The target was a putative glycosyltransferase from Thermotogales.

Target sequence: MAYVELINAEKALKIGLPALVRITMVKELEGEYKSNVVDIDLARRILFLSIPSYKGRFIPIPKGVRMTVNLFDRSSIYEFDTVSLGVIKRDNIYVIPVPFPETVRKTERRKFVRIPLYLEGRFYLSDEADAESYAFTTRNISAGGMLMVTKKYLKMGDIIYVDLKLDNELSLNKQKSKIVRQDEQTDEGFMYGVQFLDVPPSLEKALVKFIFQKEIKMKAVK

Starting minibinder sequence: MSYKEIVENMRFIRERYKDSKNYKNAIRQIENMIEQAEELLEKAKELIEEGEEDYSEEIKLLKELIDDLIARRNELKEQLEEEVAEAERRAARQ

Backbone model:
């Protein structure tokens, strides 16, 4: 993480937020677990988490186990370090109370995972059958867009239509897209952040699956 | 925790927010519970295939829970859509 924004926890913590609980200090419990915010007691500064789980394994985290909690809201991730106060039953719900600090660390969240991938493609400035095409290469790709390099000058907000073969069964065919960022120019051309527009749900699902499978093969471990 | 305890816990969480006006937060919580319940269902199916134990009753309970959670999620999504549509109608009348 290149930066940390500290914000007031009261403004960031909301009931119902999905949570990720990371444990590193106890070998038998080491890992990342899915949870959510069941309730909050602001006066006592206690967050009540649901029983965390991973692949069907539910972990009643014992009192005293340290953890890092990530909460996911729309475009933001809120993070803090804490400790389990043990499993309790509160209003007929088993929960894990954890204290929270006055401030939490905020970062921006991406909707889609991006992977480094270097593919060759072509784009068009219109969807007309006789439109001129321009070459590009990718530097990374996600289900929602890509970072591309091209010798064609483009402006922020320009609409392009992308042809890109991802594998033998998945291609983008004149995919409507928008230039949303211009990065530092390279010796190979201009570098642009590209957002895919109006992606059908079936194509989005296929892209997510493709990216996930490529990420597994790269064995990206952090 | 037993499968029955996990299922009961999720049903109480679902009921806690049945009248919540924060539809987006309720939807997110229910979708997270659906995912957790589906992972537990897959684990139970794997254990049956490996011959470990008979989880037939637990699988039935999990399928019923998942159906109930999906139904609730869909109800909340409809309520959220109506709220958005009403807000758009108010903006259009200005």
């Amino acid at each position: 993480m290149a930066y940390v924004e500290l914000i007031n926890a009261e403004k960031a913590l909301k009931i119902g937020l999905p949570a990720l609980v990371r444990i590193t200090m106890v070998k038998e419990l080491e890992g990342e677990y899915k949870s959510n915010v069941v309730d909050i007691d602001l006066a006592r500064r206690i967050l009540f988490l649901s029983i965390p789980s991973y692949k069907g394994r539910f972990i009643p985290i014992p009192k005293g186990v340290r953890m890092t909690v990530n909460l996911f809201d729309r475009s933001s991730i809120y993070e803090f370090d804490t400790v389990s106060l043990g499993v309790i039953k509160r209003d007929n719900i088993y929960v894990i109370p954890v204290p929270f600090p006055e401030t939490v660390r905020k970062t921006e969240r991406r909707k889609f995972v991006r992977i480094p991938l270097y593919l060759e493609g072509r784009f068009y400035l219109s969807d007309e059958a006789d439109a001129e095409s321009y070459a590009f290469t990718t530097r990374n790709i996600s289900a929602g867009g890509m970072l591309m390099v091209t010798k064609k000058y483009l402006k922020m907000g320009d609409i392009i239509y992308v042809d890109l073969k991802l594998d033998n069964e998945l291609s983008l065919n004149k995919q409507k897209s928008k230039i949303v960022r211009q990065d530092e120019q390279t010796d190979e051309g201009f570098m642009y952040g590209v957002q895919f527009l109006d992606v059908p749900p079936s194509l989005e699902k296929a892209l997510v699956k493709f990216i996930f499978q490529k990420e597994i093969k790269m064995k990206a471990v952090k | 925790m037993s499968y029955k305890e996990i299922v009961e816990n999720m049903r109480f969480i679902r009921e806690r927010y049945k009248d919540s006006k924060n539809y987006k937060n309720a939807i997110r919580q229910i979708e997270n519970m659906i995912e957790q319940a589906e992972e537990l269902l897959e684990k139970a199916k794997e254990l049956i295939e490996e011959g470990e134990e008979d989880y037939s009753e637990e699988i039935k309970l999990l399928k019923e829970l998942i159906d109930d959670l999906i139904a609730r999620r869909n109800e909340l999504k409809e309520q959220l859509e109506e709220e958005v549509a009403e807000a758009e109608r108010r903006a259009a009348r200005q």

All structures and binding effects described here were computed, and would need experiments to confirm them.

The first candidate swapped binder Asn32 to Glu, and was predicted to associate far less readily than the reference, meaning the best design so far, here the starting one. In helix 2, Asn32 had rested against target Lys34 and hydrogen-bonded to the backbone of target Ser35. The variant could not be placed reliably on the target. Perhaps a longer, charged side chain was hard to accommodate so near that strand.

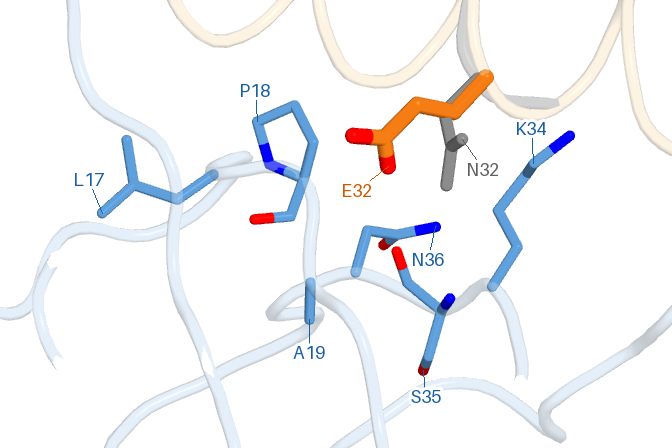
Binder Asn32 to Glu, overlaid on the earlier pose near target Lys34, Ser35 and Asn36, with the old side chain gray, the new one orange and target residues blue. These views use one predicted model apiece and draw its polar contacts as dashes; only those that persist from model to model count as bonds in the text.

Binder Arg16 to Leu, in helix 1, was classed as sharply lowering predicted affinity. The arginine had formed salt bridges with target Asp39 and Asp91 and lain against target Ile93. Leucine cannot pair with acidic groups, which probably explained why no convincing complex emerged, even though the swap removed a positive charge near target Arg90.

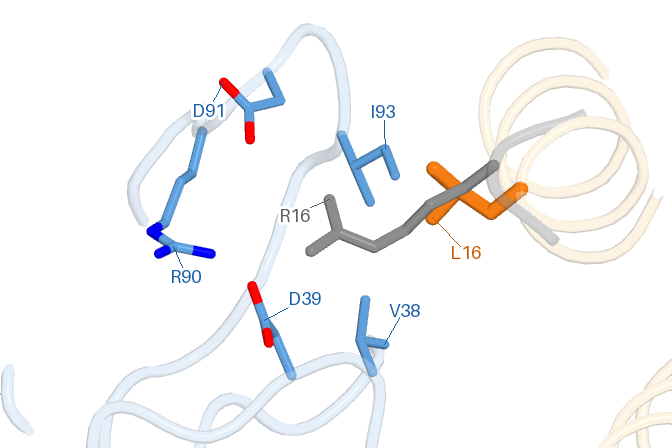
Binder Arg16 to Leu, overlaid on the earlier pose beside target Asp39, Arg90, Asp91 and Ile93.

Once Gln36 to Trp was introduced in helix 2, the design became a far weaker binder in the prediction. Gln36 had sat against target Lys34 and Phe58, hydrogen-bonding to the Lys34 backbone and to target Ser53. The variant had no well-defined binding position, suggesting that the bulky indole did not fit there.

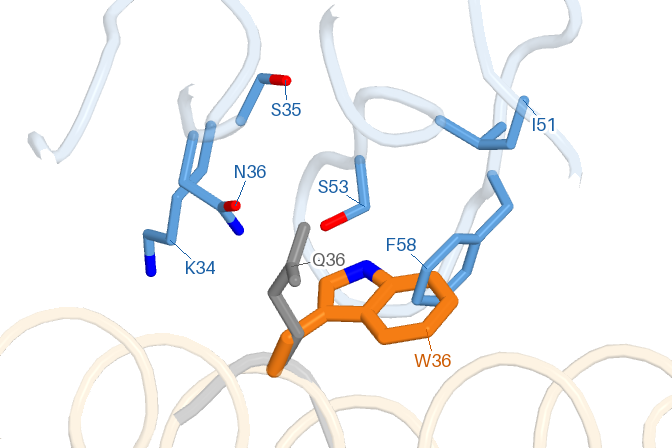
Binder Gln36 to Trp, set on the earlier pose among target Lys34, Ser53 and Phe58.

The short version for binder Tyr17 to Arg: much worse predicted binding. This helix 1 tyrosine had leaned on target Ile15 and made a hydrogen bond to the backbone of target Val38. With arginine, the arrangement of the complex was uncertain. A flexible, charged chain was presumably a poor substitute for a ring that offers both a flat surface and a firmly positioned hydroxyl.

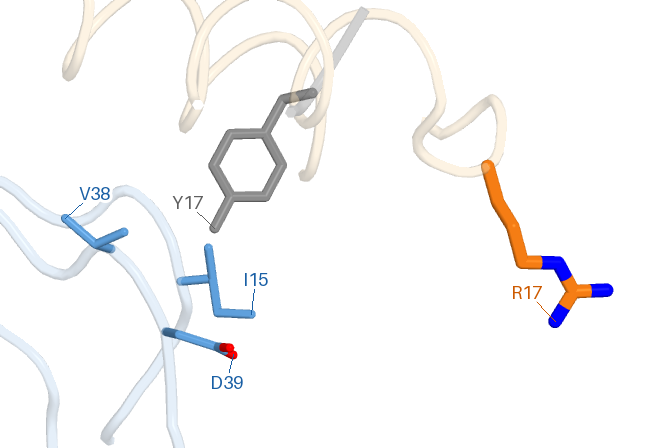
Binder Tyr17 to Arg, overlaid on the earlier pose near target Ile15, Val38 and Asp39.

A candidate combining binder Gln29 to Arg and Lys43 to Ala, both in helix 2, was expected to bind far less avidly than the reference. Gln29 had touched target Gly16 and hydrogen-bonded to target Asn36 and the Val37 backbone, while Lys43 had rested on target Gly56. No dependable new contacts could be assigned. Arginine may have crowded the target's strands, but the effects of the two swaps could not be separated.

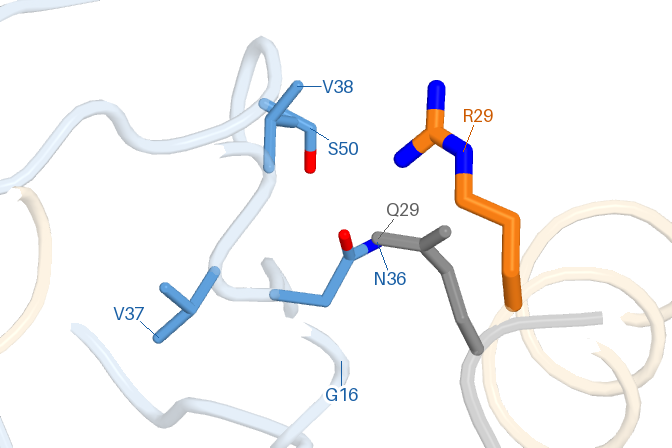
Binder Gln29 to Arg, set on the earlier pose beside target Gly16, Asn36 and Val37.

With Gln36 to Asn, the binder was predicted to associate far less readily than the reference. Asparagine kept the amide that had reached target Ser53 and the Lys34 backbone, but on a chain one carbon shorter, and the binder found no clear placement. The shorter reach may have left a polar group in the interface without suitable partners.

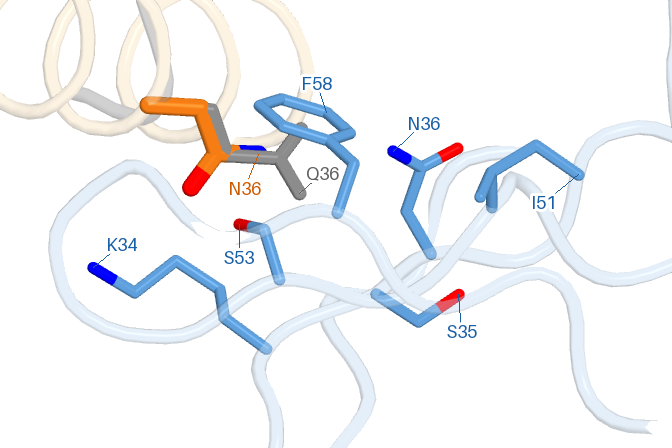
Binder Gln36 to Asn, overlaid on the earlier pose among target Lys34, Ile51, Ser53 and Phe58.

Binder Asn32 to Tyr was classed as affinity-lowering in the prediction. The ring kept the contact with target Lys34 and added one with Pro18, but gave up the hydrogen bond to the Ser35 backbone. Elsewhere, binder Ile13 and Tyr17 gained contacts, while binder Asn25 lost its hold on target Ile15 and binder Arg16 left target Ile93. Making room for the ring seemed to have shifted the interface at a net cost.

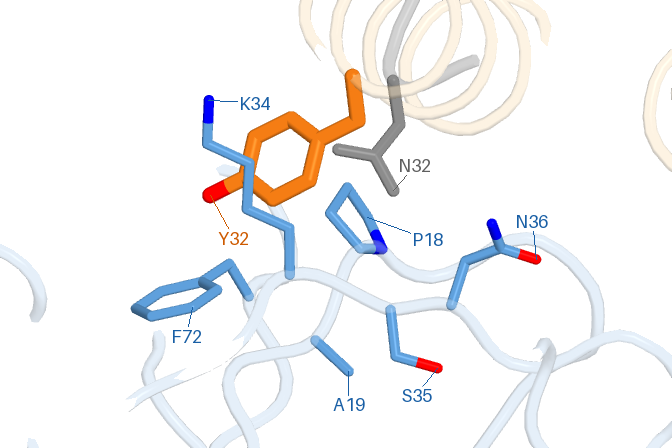
Binder Asn32 to Tyr, with target Pro18, Lys34, Ser35 and Phe72.

Once Ile13 to Thr and Gln36 to His were introduced together, the modelled binder became far weaker. Ile13, in helix 1, had made a hydrophobic contact with target Ile93, and Gln36 had lain between target Lys34 and Phe58. The variant gave no trustworthy complex. The smaller, more polar threonine, the rigid histidine ring, or both could have been responsible.

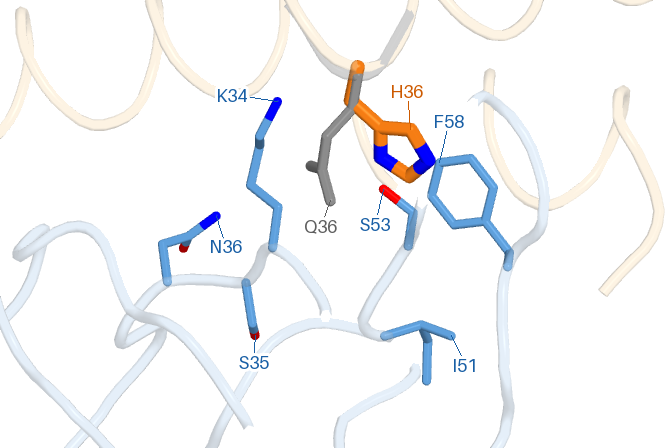
Binder Gln36 to His, set on the earlier pose near target Lys34, Ser53 and Phe58.

For binder Met10 to Phe with Gln36 to Trp, the short version was much worse expected binding. Met10, in helix 1, and Gln36 had both touched target Phe58, and their larger replacements left the binding position unresolved. The tryptophan had already done comparable harm alone, so this candidate said little about phenylalanine at position 10.

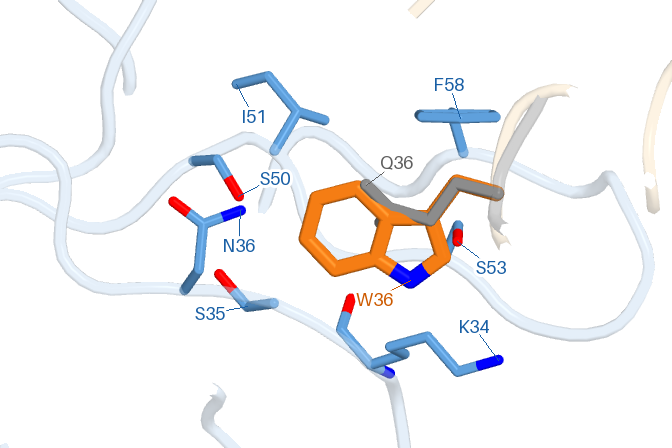
Binder Gln36 to Trp, overlaid on the earlier pose with target Lys34, Ser50, Ser53 and Phe58.

The candidate carrying binder Gln29 to Leu and Glu39 to Asp was expected to bind more avidly than the reference. Leu29 still lay against target Gly16 and Asn36, though without glutamine's hydrogen bonds. Binder Asp39, further along helix 2, kept the salt bridge to target Lys34 and the contact with Lys55, but lost the hydrogen bond to the Lys55 backbone. Binder Gln36 also gained a hydrogen bond to the backbone of target Ile51. Leucine may have been cheaper to bury than an amide, although neither swap was tested alone. Both were carried forward in the new reference.

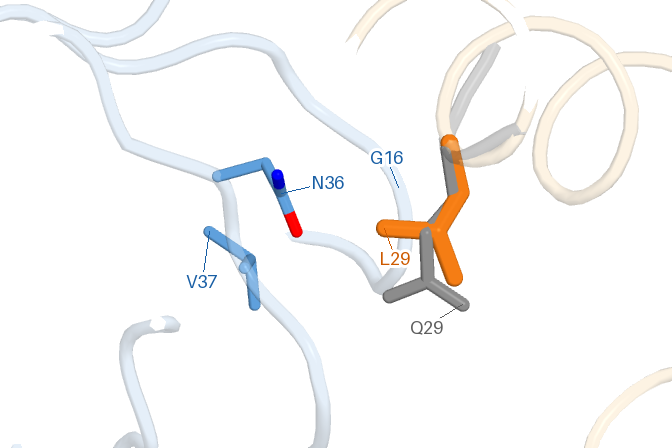
Binder Gln29 to Leu, with the old binder laid onto the new pose beside target Gly16, Asn36 and Val37.

With Leu40 to Phe and Lys43 to Gly in helix 2, the binder was predicted to associate far less readily than the reference. Both original residues had touched target Gly56, and Leu40 had also met target Phe58. The variant's contacts were too uncertain to interpret. Phenylalanine might have crowded this target loop, or glycine might have cost a contact and loosened the helix.

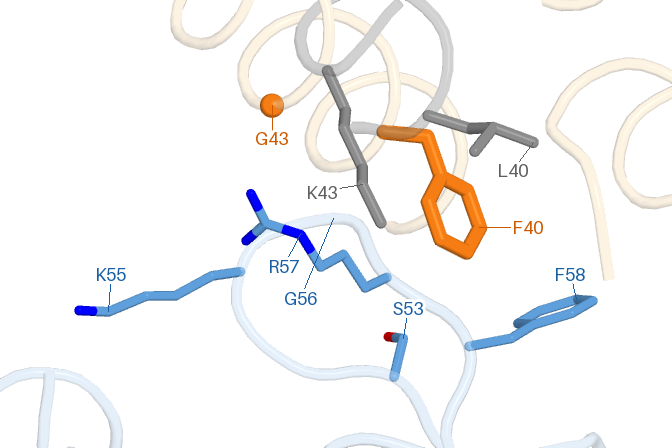
Binder Leu40 to Phe and Lys43 to Gly, with target Lys55, Gly56, Arg57 and Phe58.

Binder Leu40 to Ala was classed as enhancing predicted affinity. Alanine only grazed target Gly56 and Phe58, where leucine had sat closely, but binder Tyr3 now hydrogen-bonded to the Gly56 backbone and lay against Phe58. Trimming the side chain apparently let the loop settle against helix 1, outweighing a new approach of like charges between binder Lys43 and target Arg57. This candidate became the reference.

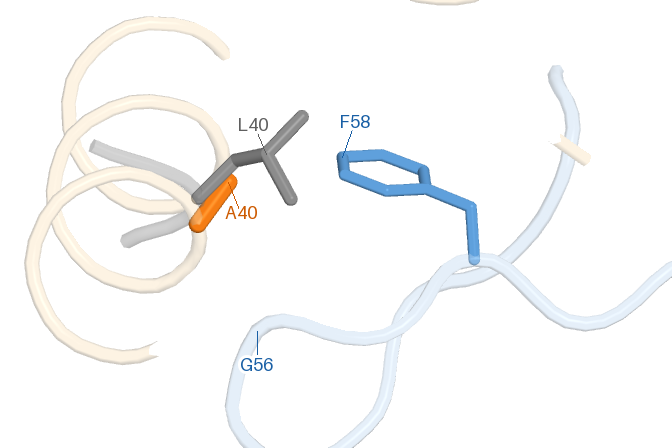
Binder Leu40 to Ala, beside target Gly56 and Phe58.

Once Asn32 to Gly was introduced, the design became a tighter binder in the prediction. In the reference, Asn32 had touched target Pro18 and hydrogen-bonded to target Asn36 and the Ser35 backbone, whereas glycine merely brushed Asn36. The contacts alone did not explain the gain. Taken with the glutamate and tyrosine results, it suggested that space was scarce where the helix crossed this strand. Gly32 was kept in the new reference.

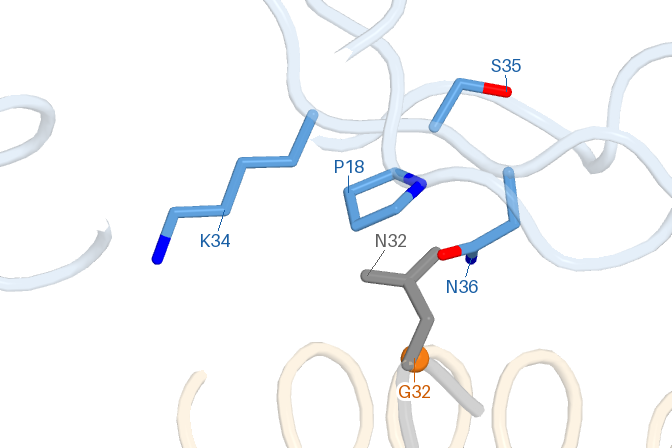
Binder Asn32 to Gly, with target Pro18, Lys34, Ser35 and Asn36.

The short version for binder Asp39 to Thr: little change in predicted binding. The salt bridge to target Lys34 disappeared, and threonine made only glancing contact with target Lys55, Gly56 and Lys217. Binder Lys43 also drew away from target Arg57, but binder Gln36 and Ala40 gained contacts with target Lys34 and Phe58, respectively, perhaps in compensation. The reference retained aspartate.

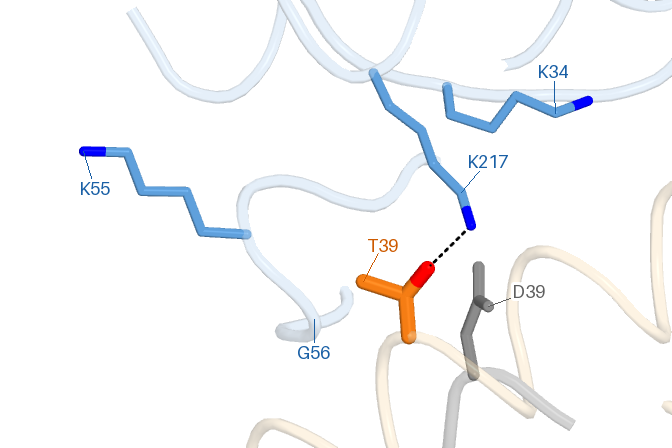
Binder Asp39 to Thr, near target Lys34, Lys55, Gly56 and Lys217.

The candidate with binder Met33 to Arg, in helix 2, was expected to bind far less avidly than the reference. Methionine had only skimmed target Asn36, and arginine lightly reached target Val38 and Ile93 as well. Binder Glu5 and Asn9 gained hydrogen bonds, but binder Ile13 and Arg16 lost contact with target Ile93, and binder Met1 lost its backbone hydrogen bond to target Phe58. A charge beside this hydrophobic patch probably disturbed the seating of helix 1.

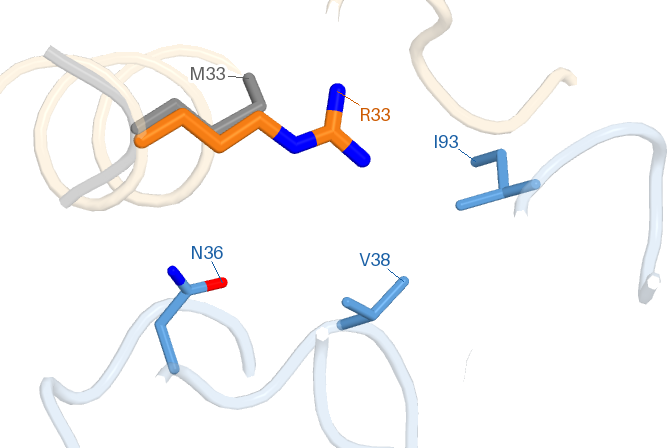
Binder Met33 to Arg, with target Asn36, Val38 and Ile93.

With Gln36 to Ala, the binder was predicted to associate about as readily as the reference, which stayed unchanged. Alanine kept the contact with target Phe58 but shed the hydrogen bonds to target Asn36, Ser53 and the backbones of Lys34 and Ile51. Binder Met1, Ile6 and Arg28 lost contacts too. Glutamine's hydrogen bonds may have done little more than repay the cost of burying its amide. That would explain why a small nonpolar group was tolerated where a bulky ring or a shortened amide was not.

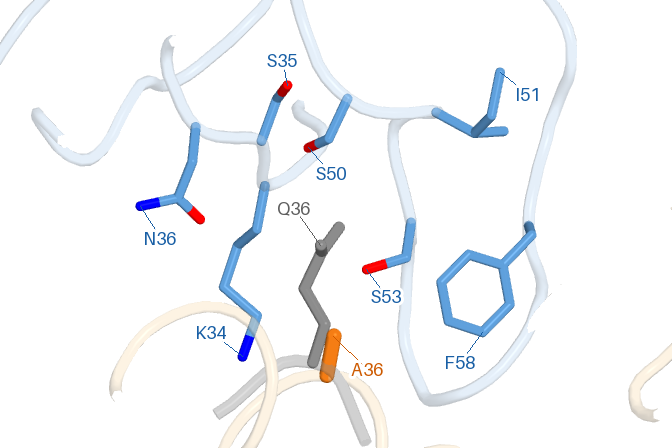
Binder Gln36 to Ala, among target Lys34, Asn36, Ile51, Ser53 and Phe58.

The best design overall carried Gln29 to Leu, Asn32 to Gly, Glu39 to Asp and Leu40 to Ala. It was predicted to bind far better than the start, with a confidently modelled interface.

Final sequence: MSYKEIVENMRFIRERYKDSKNYKNAIRLIEGMIEQAEDALEKAKELIEEGEEDYSEEIKLLKELIDDLIARRNELKEQLEEEVAEAERRAARQ

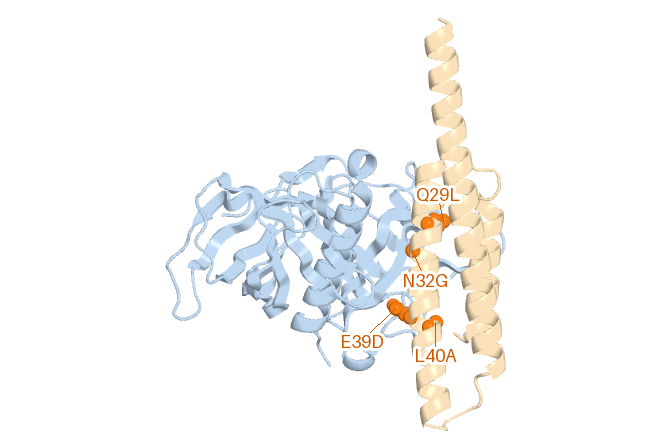
The whole final complex, with the target pale blue, the binder pale orange and the side chains that differ from the start as orange spheres.

On helix 1 of the binder, the predictions favored keeping Arg16 opposite target Asp39 and Asp91, and Tyr17 against target Ile15 and the Val38 backbone. Around them, binder Ile13 met target Val38 and Ile93, while binder Tyr3, Ile6 and Met10 gathered at target Phe58, although none of these was varied alone.

On helix 2, they favored compact side chains: glycine at 32 and alanine at 40, together with the pairing of Leu29 and Asp39. Position 39 also accepted threonine, so its salt bridge to target Lys34 appeared dispensable, and position 36 accepted glutamine or alanine. The choices to avoid were glutamate or tyrosine at 32, arginine at 33, and tryptophan or asparagine at 36. Arginine at 29, histidine at 36 and phenylalanine at 40 were suspect too, as was shortening Ile13 or Lys43, though only on the evidence of paired swaps. Overall, the predictions favored a binder anchored by the charged and aromatic side chains of helix 1, with a helix 2 face that left room for the target's strands and its Phe58 loop.